# Side-chain swaps in an antibody Fv modelled against a Tox-REase-5 domain-containing protein

The target is a Tox-REase-5 domain-containing protein from Burkholderiales.

Target sequence: MRALPRTGEKCKQCPPEQTGIPVRRHYRMNREPREYQGRVTGRPYSVEEGWSEEWSWLGLDYDGFQASECLLQEAKGNFDQFFSRKTRRPMKWFSGFRKIDLQIEARANVVRANPPTKLRYYFQTPLTASYFRERLARNGIAYVVTG

Starting Fv, numbered sequentially along each chain: VH: QVQLQQSDAELVKPGASVKISCKASGYTFTRYGIHWAKQKPEQGLEWIGYIIPGYGITKYNEKFKGKATLTADKSSSTAYMQLNSLTSEDSAVYFCKREAKSHWGQGTTLTVSS VL: DIQMTQSPASLSVSVGETVTITCRASENINGLLAWYQQKQGKSPQLLVYAADNLADGVPSRFSGSGSGTQYSLKINSLQSEDFGSYYCQHPTTGTRTFGGGTRLEIK

Co-folded model of the target and the binder:
């Protein structure tokens, strides 16, 4: 004899869909990374007006959200200029990768607490992706490389 | 091609209401906001507010709350601005404008005359 | 709520002259400033976006500059078709604020 699923388990819906909202964020960004984010997420943006539509949920902004997959999206454009061509390690003067590492951890914690929510990172270039691969794996976050 | 076609000029009496239309084509109407601006003769542009049709989101300049009401009909891809309790101060050209890439309607002249 | 203060309110100049129009924001707008041109009886047309980027089809005699709270539009070698009104605007998620405008008249 199998008990019926509890209402919460059977009717458990996608938390970012239920309590997240689209937001227009105005911030300075070069054309290429803004366009990459728009391509990956399919969300509106404006190079002219300096905004991108993102998904706000539980105090964090995500670059996109795909309701059919319950999937939050993060897009990272081309960061290759911040790597040494010879060693393929980050330039010591660039601190942006530490900030991204902290964001990966914070996002992973929120997503892990809210099944069935998923998070995927999208990297425009293989070099940038390879740098974050282990950090994403440690946090259980999937990624793809797509231009 | 993105196009915004506004309704014809209006001549109305004080105290009346008017509804100006802005028909959009050439893009996904529901995903981009429509802004409205007022321009009195020989004066500058004054922002009224916007509507994002697909989300039902509106935002108003405080000066126009109660004066202007922004709506949209998704099936006809048409945004509307209703102006209430008209006075001579409301005589102006009114423009609609798409956000993101700058596309303006041709303007609708409103004359409020006794 | 961000106020945009534009100057001068009007200019009377001759063809061939160089003109500078300024726009001051009440707070840092991080380069998010647009310039529009409006000919009499027409709707505004975008000239410059994000402070210093020319819109498609705009002649290179136009240029924008500035950062923080101070921005400028410069017109080199003014042409007869450049007369009209000019407006700055800060496009934001909140209230979109226009500058007061500059009427550029032929001398």
């Amino acid at each position: 004899m199998r008990a019926l699923p509890r209402t919460g388990e059977k009717c458990k819906q996608c938390p970012p869909e239920q309590t997240g909202i689209p937001v227009r964020r105005h911030y300075r960004m070069n054309r290429e990374p803004r366009e990459y984010q728009g391509r990956v997420t399919g969300r509106p943006y404006s190079v002219e007006e300096g905004w991108s539509e993102e998904w706000s949920w539980l105090g964090l902004d995500y670059d996109g959200f795909q309701a059919s997959e319950c999937l939050l999206q993060e897009a990272k454009g081309n960061f290759d200029q911040f790597f040494s061509r010879k060693t393929r390690r980050p330039m010591k003067w660039f601190s942006g990768f530490r900030k991204i590492d902290l964001q990966i951890e914070a996002r992973a914690n929120v997503v892990r607490a809210n099944p069935p929510t998923k998070l995927r990172y999208y990297f425009q270039t293989p070099l940038t992706a390879s740098y974050f691969r282990e950090r994403l794996a440690r946090n259980g976050i999937a990624y793809v490389v797509t231009g | 091609q993105v196009q915004l076609q506004q309704s014809d000029a209006e001549l109305v009496k004080p105290g009346a209401s008017v509804k100006i239309s802005c028909k959009a084509s050439g893009y996904t109407f529901t995903r981009y906001g429509i802004h409205w601006a007022k321009q009195k003769p020989e004066q500058g542009l004054e922002w009224i507010g916007y509507i994002i049709p697909g989300y039902g989101i509106t935002k108003y300049n405080e000066k126009f709350k109660g004066k202007a009401t922004l709506t949209a009909d998704k099936s006809s891809s048409t945004a509307y601005m209703q102006l209430n309790s008209l006075t001579s101060e409301d005589s102006a050209v009114y423009f609609c404008k798409r956000e993101a890439k700058s596309h303006w309607g041709q303007g609708t002249t409103l004359t409020v005359s006794s | 709520d961000i106020q945009m203060t534009q100057s001068p309110a009007s200019l009377s100049v001759s063809v061939g002259e160089t003109v500078t129009i300024t726009c001051r924001a009440s707070e840092n707008i991080n380069g998010l400033l647009a310039w529009y041109q409006q000919k009499q009886g027409k709707s505004p047309q975008l000239l410059v976006y994000a402070a210093d980027n020319l819109a498609d089809g705009v002649p290179s005699r136009f240029s924008g500059s500035g950062s923080g709270t101070q921005y400028s539009l410069k017109i080199n070698s003014l042409q007869s078709e450049d007369f009209g009104s000019y407006y700055c605007q800060h496009p934001t998620t909140g209230t979109r604020t226009f500058g007061g405008g500059t009427r550029l008249e032929i001398k």

Every structure and outcome here comes from structure prediction, and binding was never measured.

## CDR-H3 and its neighbors

The first variant combines VH A100D+S102E with VL T92N. VH A100 hydrogen-bonds through its backbone to target S46 and E49, VH S102 does the same with target E48, and VL T92 grazes target H26. The variant ranks far lower than the starting design, which remains the reference. No reliable binding mode emerges. The added carboxylates probably repel target E48 and E49, although no swap is tested alone.

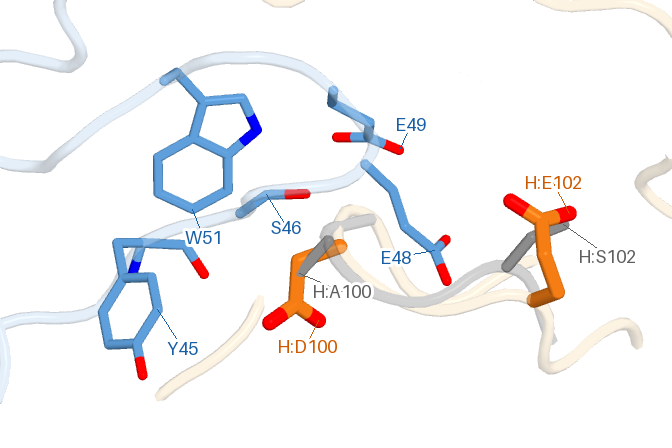
VH A100D+S102E overlaid on the reference pose near target S46, E48 and E49, with old side chains gray, new ones orange and target residues blue. Only one of the repeated predictions is pictured each time, with dashes for its possible hydrogen bonds; the description keeps to bonds found in a majority of the models.

Next, VH E99D accompanies VL A50Y+T92N. VH E99 forms a salt bridge with target R24 and lies against target W51, close to the like charge of target E49. VL A50 and T92 only brush target E48 and H26, respectively. This combination underperforms in silico, and its placement is uncertain. Aspartate keeps the charge but may be too short to reach target R24; the VL swaps could also contribute.

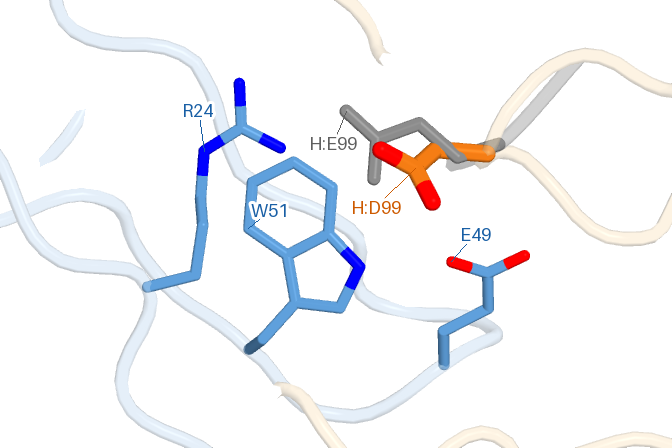
VH E99D overlaid on the reference pose, with target R24, E49 and W51.

VH Y55H+E99Y with VL Y49F alters the same salt-bridging glutamate and two tyrosines. VH Y55 rests on target P22 and E53 and hydrogen-bonds to the latter. VL Y49, a framework residue, hydrogen-bonds to target R31 and lies against target V47 and E48. The result ranks far lower, without a dependable pose. Losing the charge and both original hydroxyls plausibly strips away polar pairings.

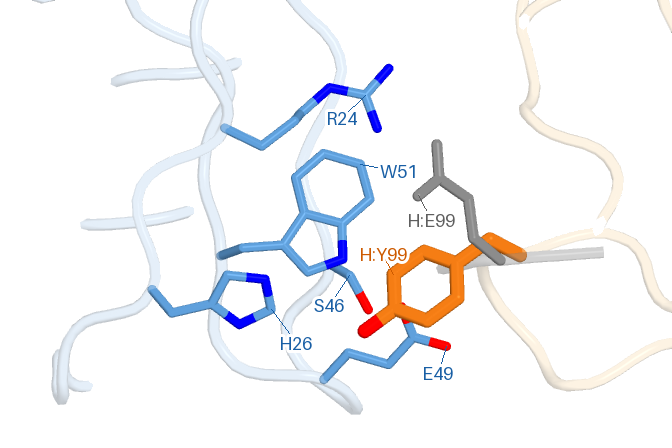
VH E99Y overlaid on the reference pose, with target R24, H26, E49 and W51.

VH E99Q alone replaces the partner of target R24 with a neutral amide of similar shape. It underperforms in silico by a wide margin, and the model cannot place the Fv with confidence. Because size hardly changes, charge is the likely cause: the salt bridge appears to be worth more than any relief from repulsion by target E49.

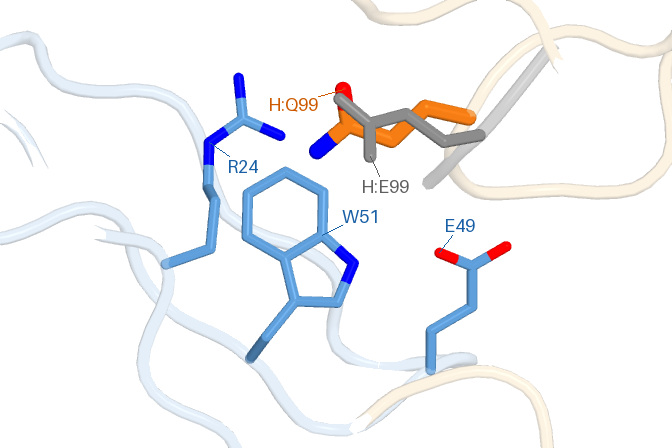
VH E99Q overlaid on the reference pose beside target R24, E49 and W51.

## CDR-H1, CDR-H3 and the VL contacts

VH R31I changes a CDR-H1 residue that hydrogen-bonds through its backbone to target R24, bonds to the backbone of target G42 and leans on target P44. The variant ranks far below the reference and has no well-defined pose. Isoleucine is short, branched and nonpolar, so it probably cannot both extend along the proline and donate a hydrogen bond to target G42.

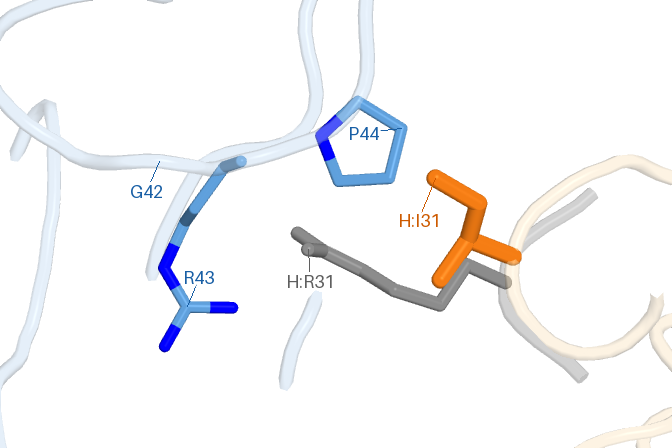
VH R31I overlaid on the reference pose, with target G42, R43 and P44.

VH A100F puts an aromatic ring on the residue whose backbone bonds to target S46 and E49. This single swap also ranks far lower, leaving the binding mode unresolved. Backbone hydrogen bonds require the chains to approach closely, and a bulky side chain likely holds them apart.

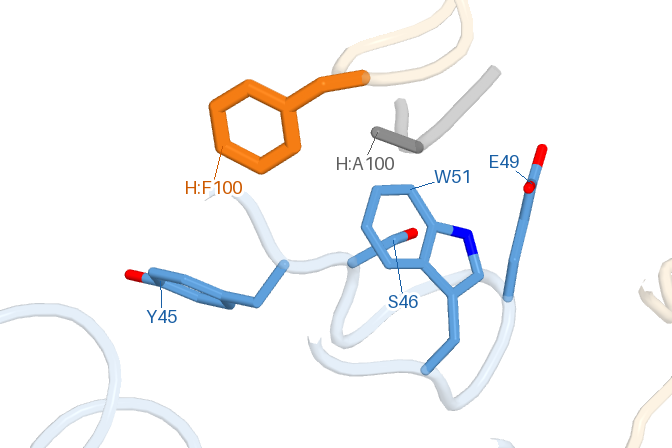
VH A100F with target Y45, S46, E49 and W51.

The following variant joins VH E99L to VL L32W+A50E. Of the old residues, VH E99 pairs with target R24, VL L32 sits against target H26, and VL A50 skims target E48. In silico, it underperforms heavily, and no new contacts can be assigned. Leucine cannot form the salt bridge, which may be explanation enough, and the new VL glutamate could also repel target E48.

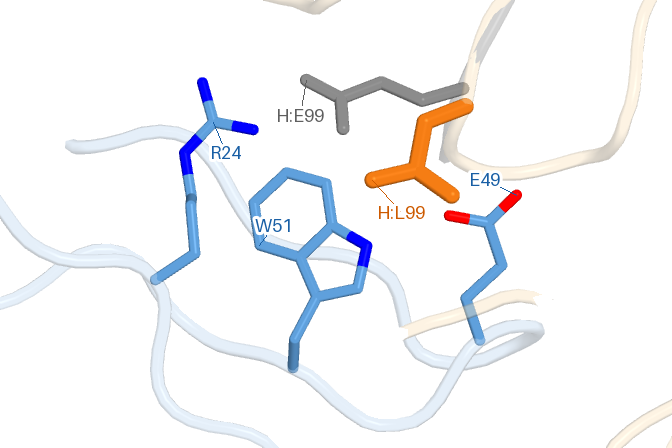
VH E99L overlaid on the reference pose near target R24, E49 and W51.

VH Y32W+A100L with VL G31V enlarges three residues. VH Y32 nestles against target P44 and W51, VH A100 makes its backbone bonds, and VL G31 has a glancing contact with target R28. The variant ranks much lower and is not reliably docked. Crowding at VH 100 would agree with the phenylalanine result, but the other swaps may share the cost.

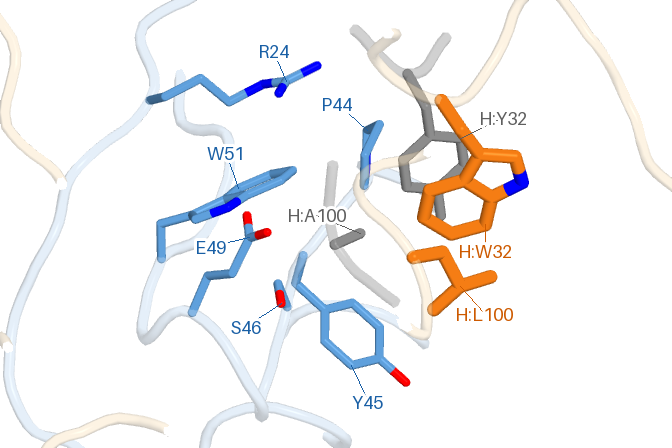
VH Y32W+A100L overlaid on the reference pose, with target P44, S46, E49 and W51.

VH Y32L+Y55V with VL Y49W replaces the tyrosines that meet target P44 and W51, target P22 and E53, and target R31, V47 and E48, respectively. It falls far below the reference in rank, with no trustworthy pose. None of the replacements offers tyrosine's combination of a flat ring and a terminal hydroxyl, so both packing and hydrogen bonding may suffer.

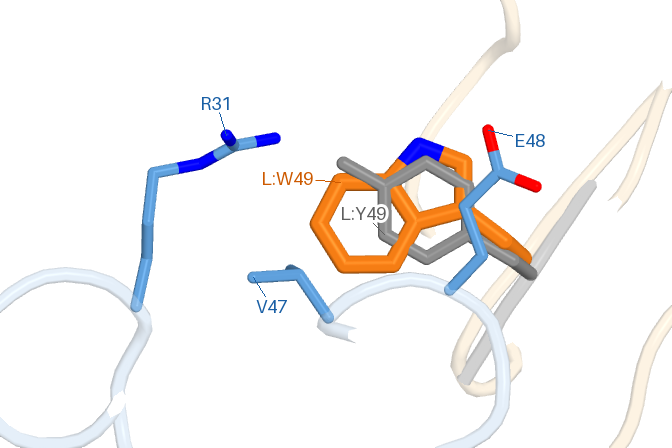
VL Y49W overlaid on the reference pose, with target R31, V47 and E48.

VH Y55H+A100N with VL P91Q introduces polar side chains. VH Y55 contacts target P22 and E53, while VH A100 and VL P91 both meet target E49. This variant underperforms sharply in silico, and its orientation on the target is unsettled. Asparagine may be too large for VH 100 despite its polarity, though its effect cannot be separated from the others.

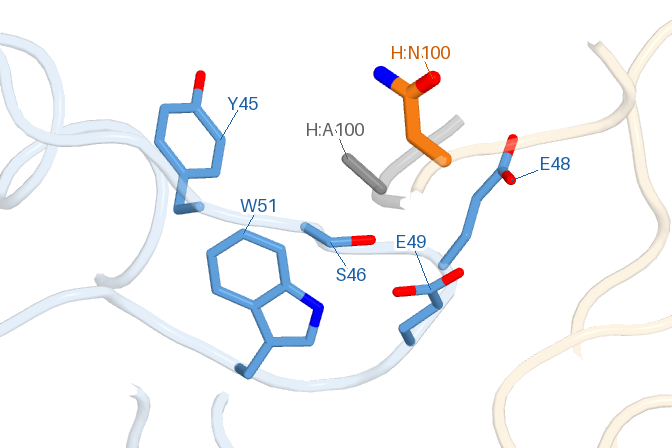
VH A100N overlaid on the reference pose near target S46, E48 and E49.

VH R31K+A100G+K101S shortens three side chains. VH R31 engages target R24, G42 and P44, VH A100 bonds to target S46 and E49, and VH K101 barely reaches target E48. The variant outperforms the starting design in silico and becomes the reference, carrying all three swaps forward.

VH K31 and G100 keep their predecessors' contacts, and VH S101 lightly touches target S46, E48 and E49. VH E99 no longer sits close to target E49, while VL T93 loses a backbone hydrogen bond to target H26. A slimmer CDR-H3 may settle with less crowding and repulsion, but no individual swap can be credited.

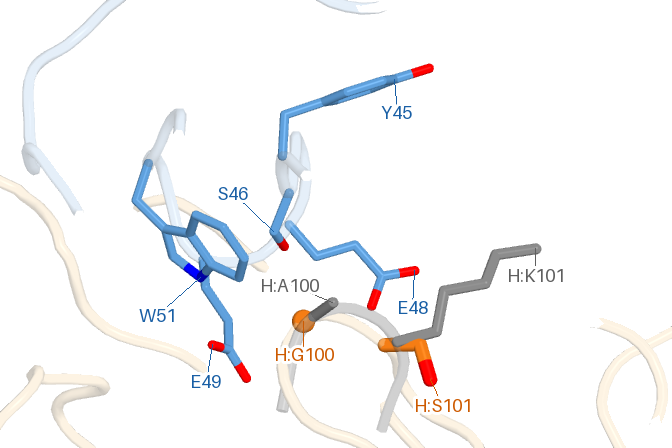
VH A100G+K101S with target Y45, S46, E48, E49 and W51.

## The loops facing the target's strands

VH Y55T exchanges the CDR-H2 ring that meets target P22 and E53 for a short side chain that still has a hydroxyl. It ranks far lower than the new reference. VH T55 makes no persistent contact with the target, and the backbone bond from VH S102 to target E48 also disappears. Tyrosine's reach and ring surface seem necessary, consistent with the histidine and valine variants.

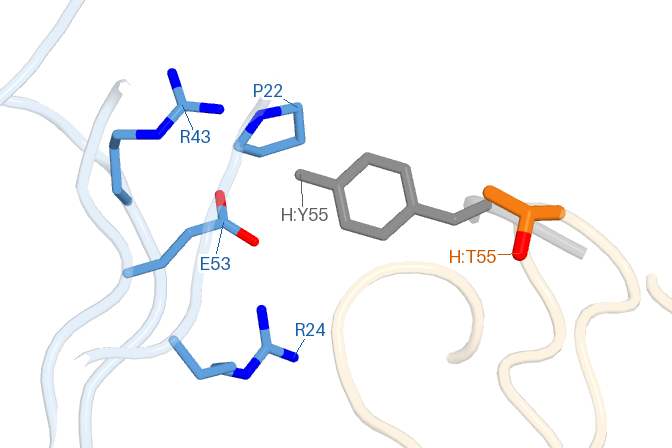
VH Y55T with target P22, R24, R43 and E53.

VL T93G removes a CDR-L3 side chain that rests against target R24 and H26. The variant underperforms markedly in silico and yields no credible pose. Glycine offers almost no packing surface, and its flexibility may also loosen the loop.

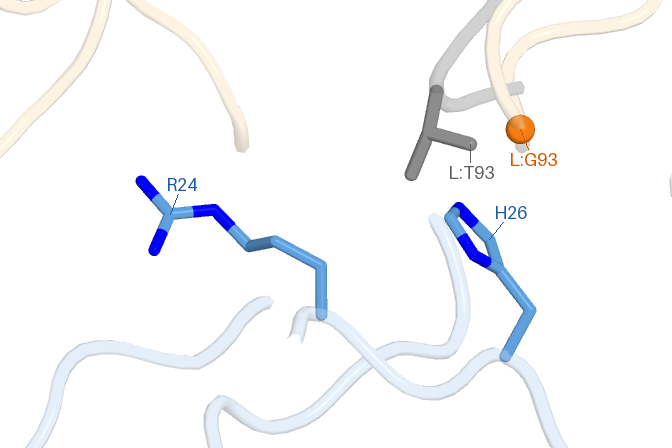
VL T93G overlaid on the reference pose beside target R24 and H26.

VH K31G+Y32W is then combined with VL P91L. VH K31 contacts target R24, G42 and P44, and VL P91 abuts target E49. VH Y32 lies against target P44 and W51 and, in this reference, hydrogen-bonds to the backbone of target Y45. The combination ranks far lower, with its docking in doubt. Glycine cannot stand in for the lysine side chain and tryptophan lacks the hydroxyl, so either could be responsible, as could the leucine.

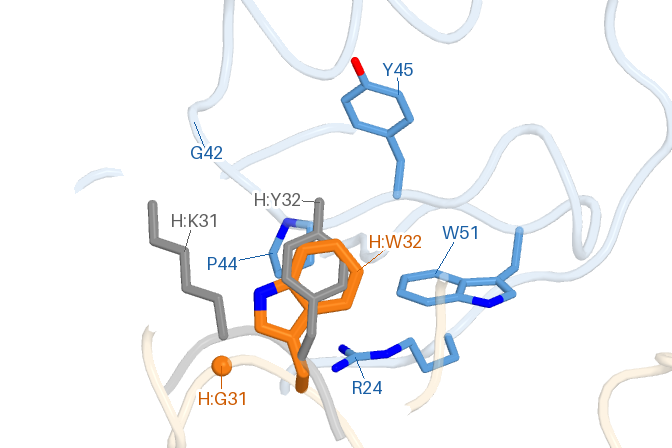
VH K31G+Y32W with target R24, G42, P44, Y45 and W51.

VH E99R+S102K with VL P91D changes the charge at residues facing target R24, E48 and E49, respectively. In silico, the variant underperforms by a large margin, and no pose is well supported. Lysine might suit target E48, but arginine beside target R24 and aspartate beside target E49 would each bring like charges together.

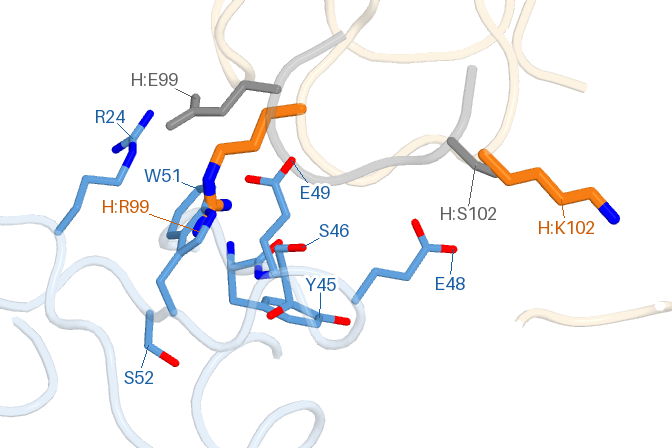
VH E99R+S102K overlaid on the reference pose, with target R24, E48, E49 and W51.

## The margins of CDR-H2 and CDR-L3

VH P53Q changes a CDR-H2 residue with no lasting contact with the target. The variant ranks higher and takes over as the reference. VH Q53 makes no stable contact either, so contacts do not explain the gain. Removing proline's backbone constraint may help the loop position VH Y55.

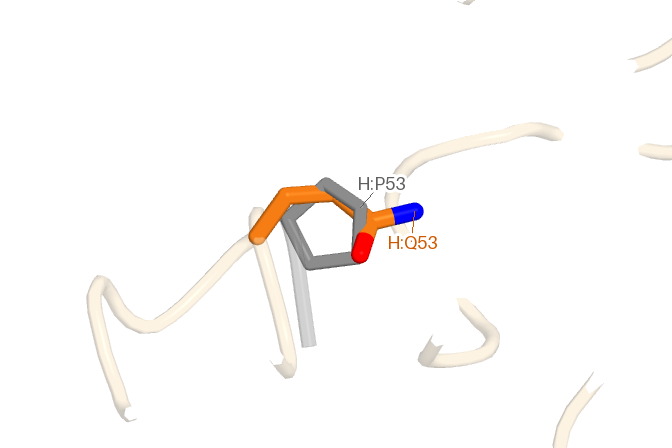
VH P53Q, with no target residue close enough to be drawn.

VH I57T is paired with VL P91V+G94N. Of the old residues, only VL P91 steadily touches the target, at E49. This variant outperforms the reference in silico, and its three swaps are kept.

VH T57 and VL N94 make no steady target contact, and VL V91 only grazes target E49. VH Y55 now also lies against target R24 and hydrogen-bonds to it, while VL T93 loses its packing with that arginine. The benefit may come indirectly from repositioned loops, and cannot be assigned to one swap.

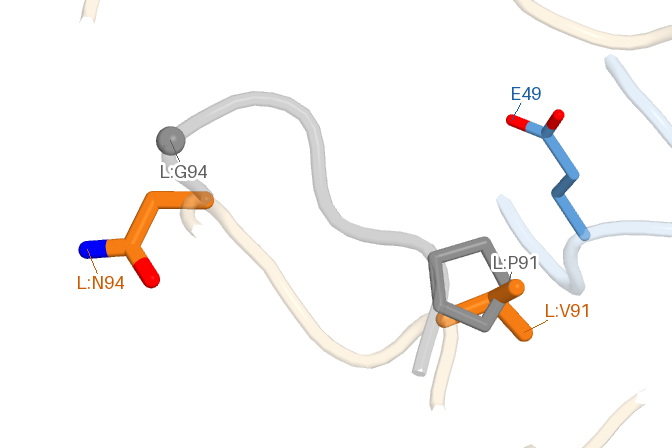
VL P91V+G94N with target E49.

## The interface as a whole

The best design carries VH R31K+P53Q+I57T+A100G+K101S and VL P91V+G94N. It ranks far higher than the starting design, although its predicted interface is only moderately confident.

Final Fv: VH: QVQLQQSDAELVKPGASVKISCKASGYTFTKYGIHWAKQKPEQGLEWIGYIIQGYGTTKYNEKFKGKATLTADKSSSTAYMQLNSLTSEDSAVYFCKREGSSHWGQGTTLTVSS VL: DIQMTQSPASLSVSVGETVTITCRASENINGLLAWYQQKQGKSPQLLVYAADNLADGVPSRFSGSGSGTQYSLKINSLQSEDFGSYYCQHVTTNTRTFGGGTRLEIK

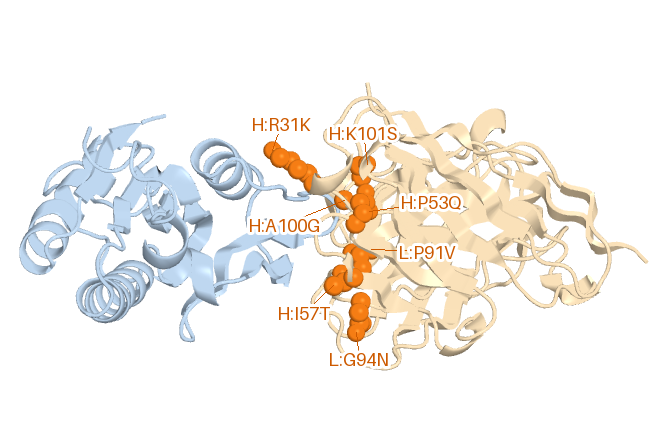
The final complex, with the target pale blue, the Fv pale orange and side chains that differ from the start as orange spheres.

The predictions favor a binder that complements both charged patches on this surface. Target R24 takes a glutamate at VH 99, with packing from VH I52 and Y55. Target E49 takes salt bridges from VH K97 and VL R96, which were never varied. Beside them, VH 100 is best kept as glycine or alanine, apparently so that CDR-H3 can lay its backbone against target S46, E48 and E49.

Around this center, the models prefer a long basic side chain at VH 31 for target G42 and P44, and tyrosine at VH 55 for target P22, R24 and E53. VL 93 needs a side chain such as threonine against target H26. Tyrosines at VH 32 and VL 49 also seem worth keeping, although they were changed only in combinations.

The predictions argue against neutralizing VH 99, enlarging VH 100, or shrinking VH 55 or VL 93. Less directly, they discourage new acids near target E48 and E49. The computed gains come instead from variants that trim side chains or alter peripheral loop residues while preserving the central contacts.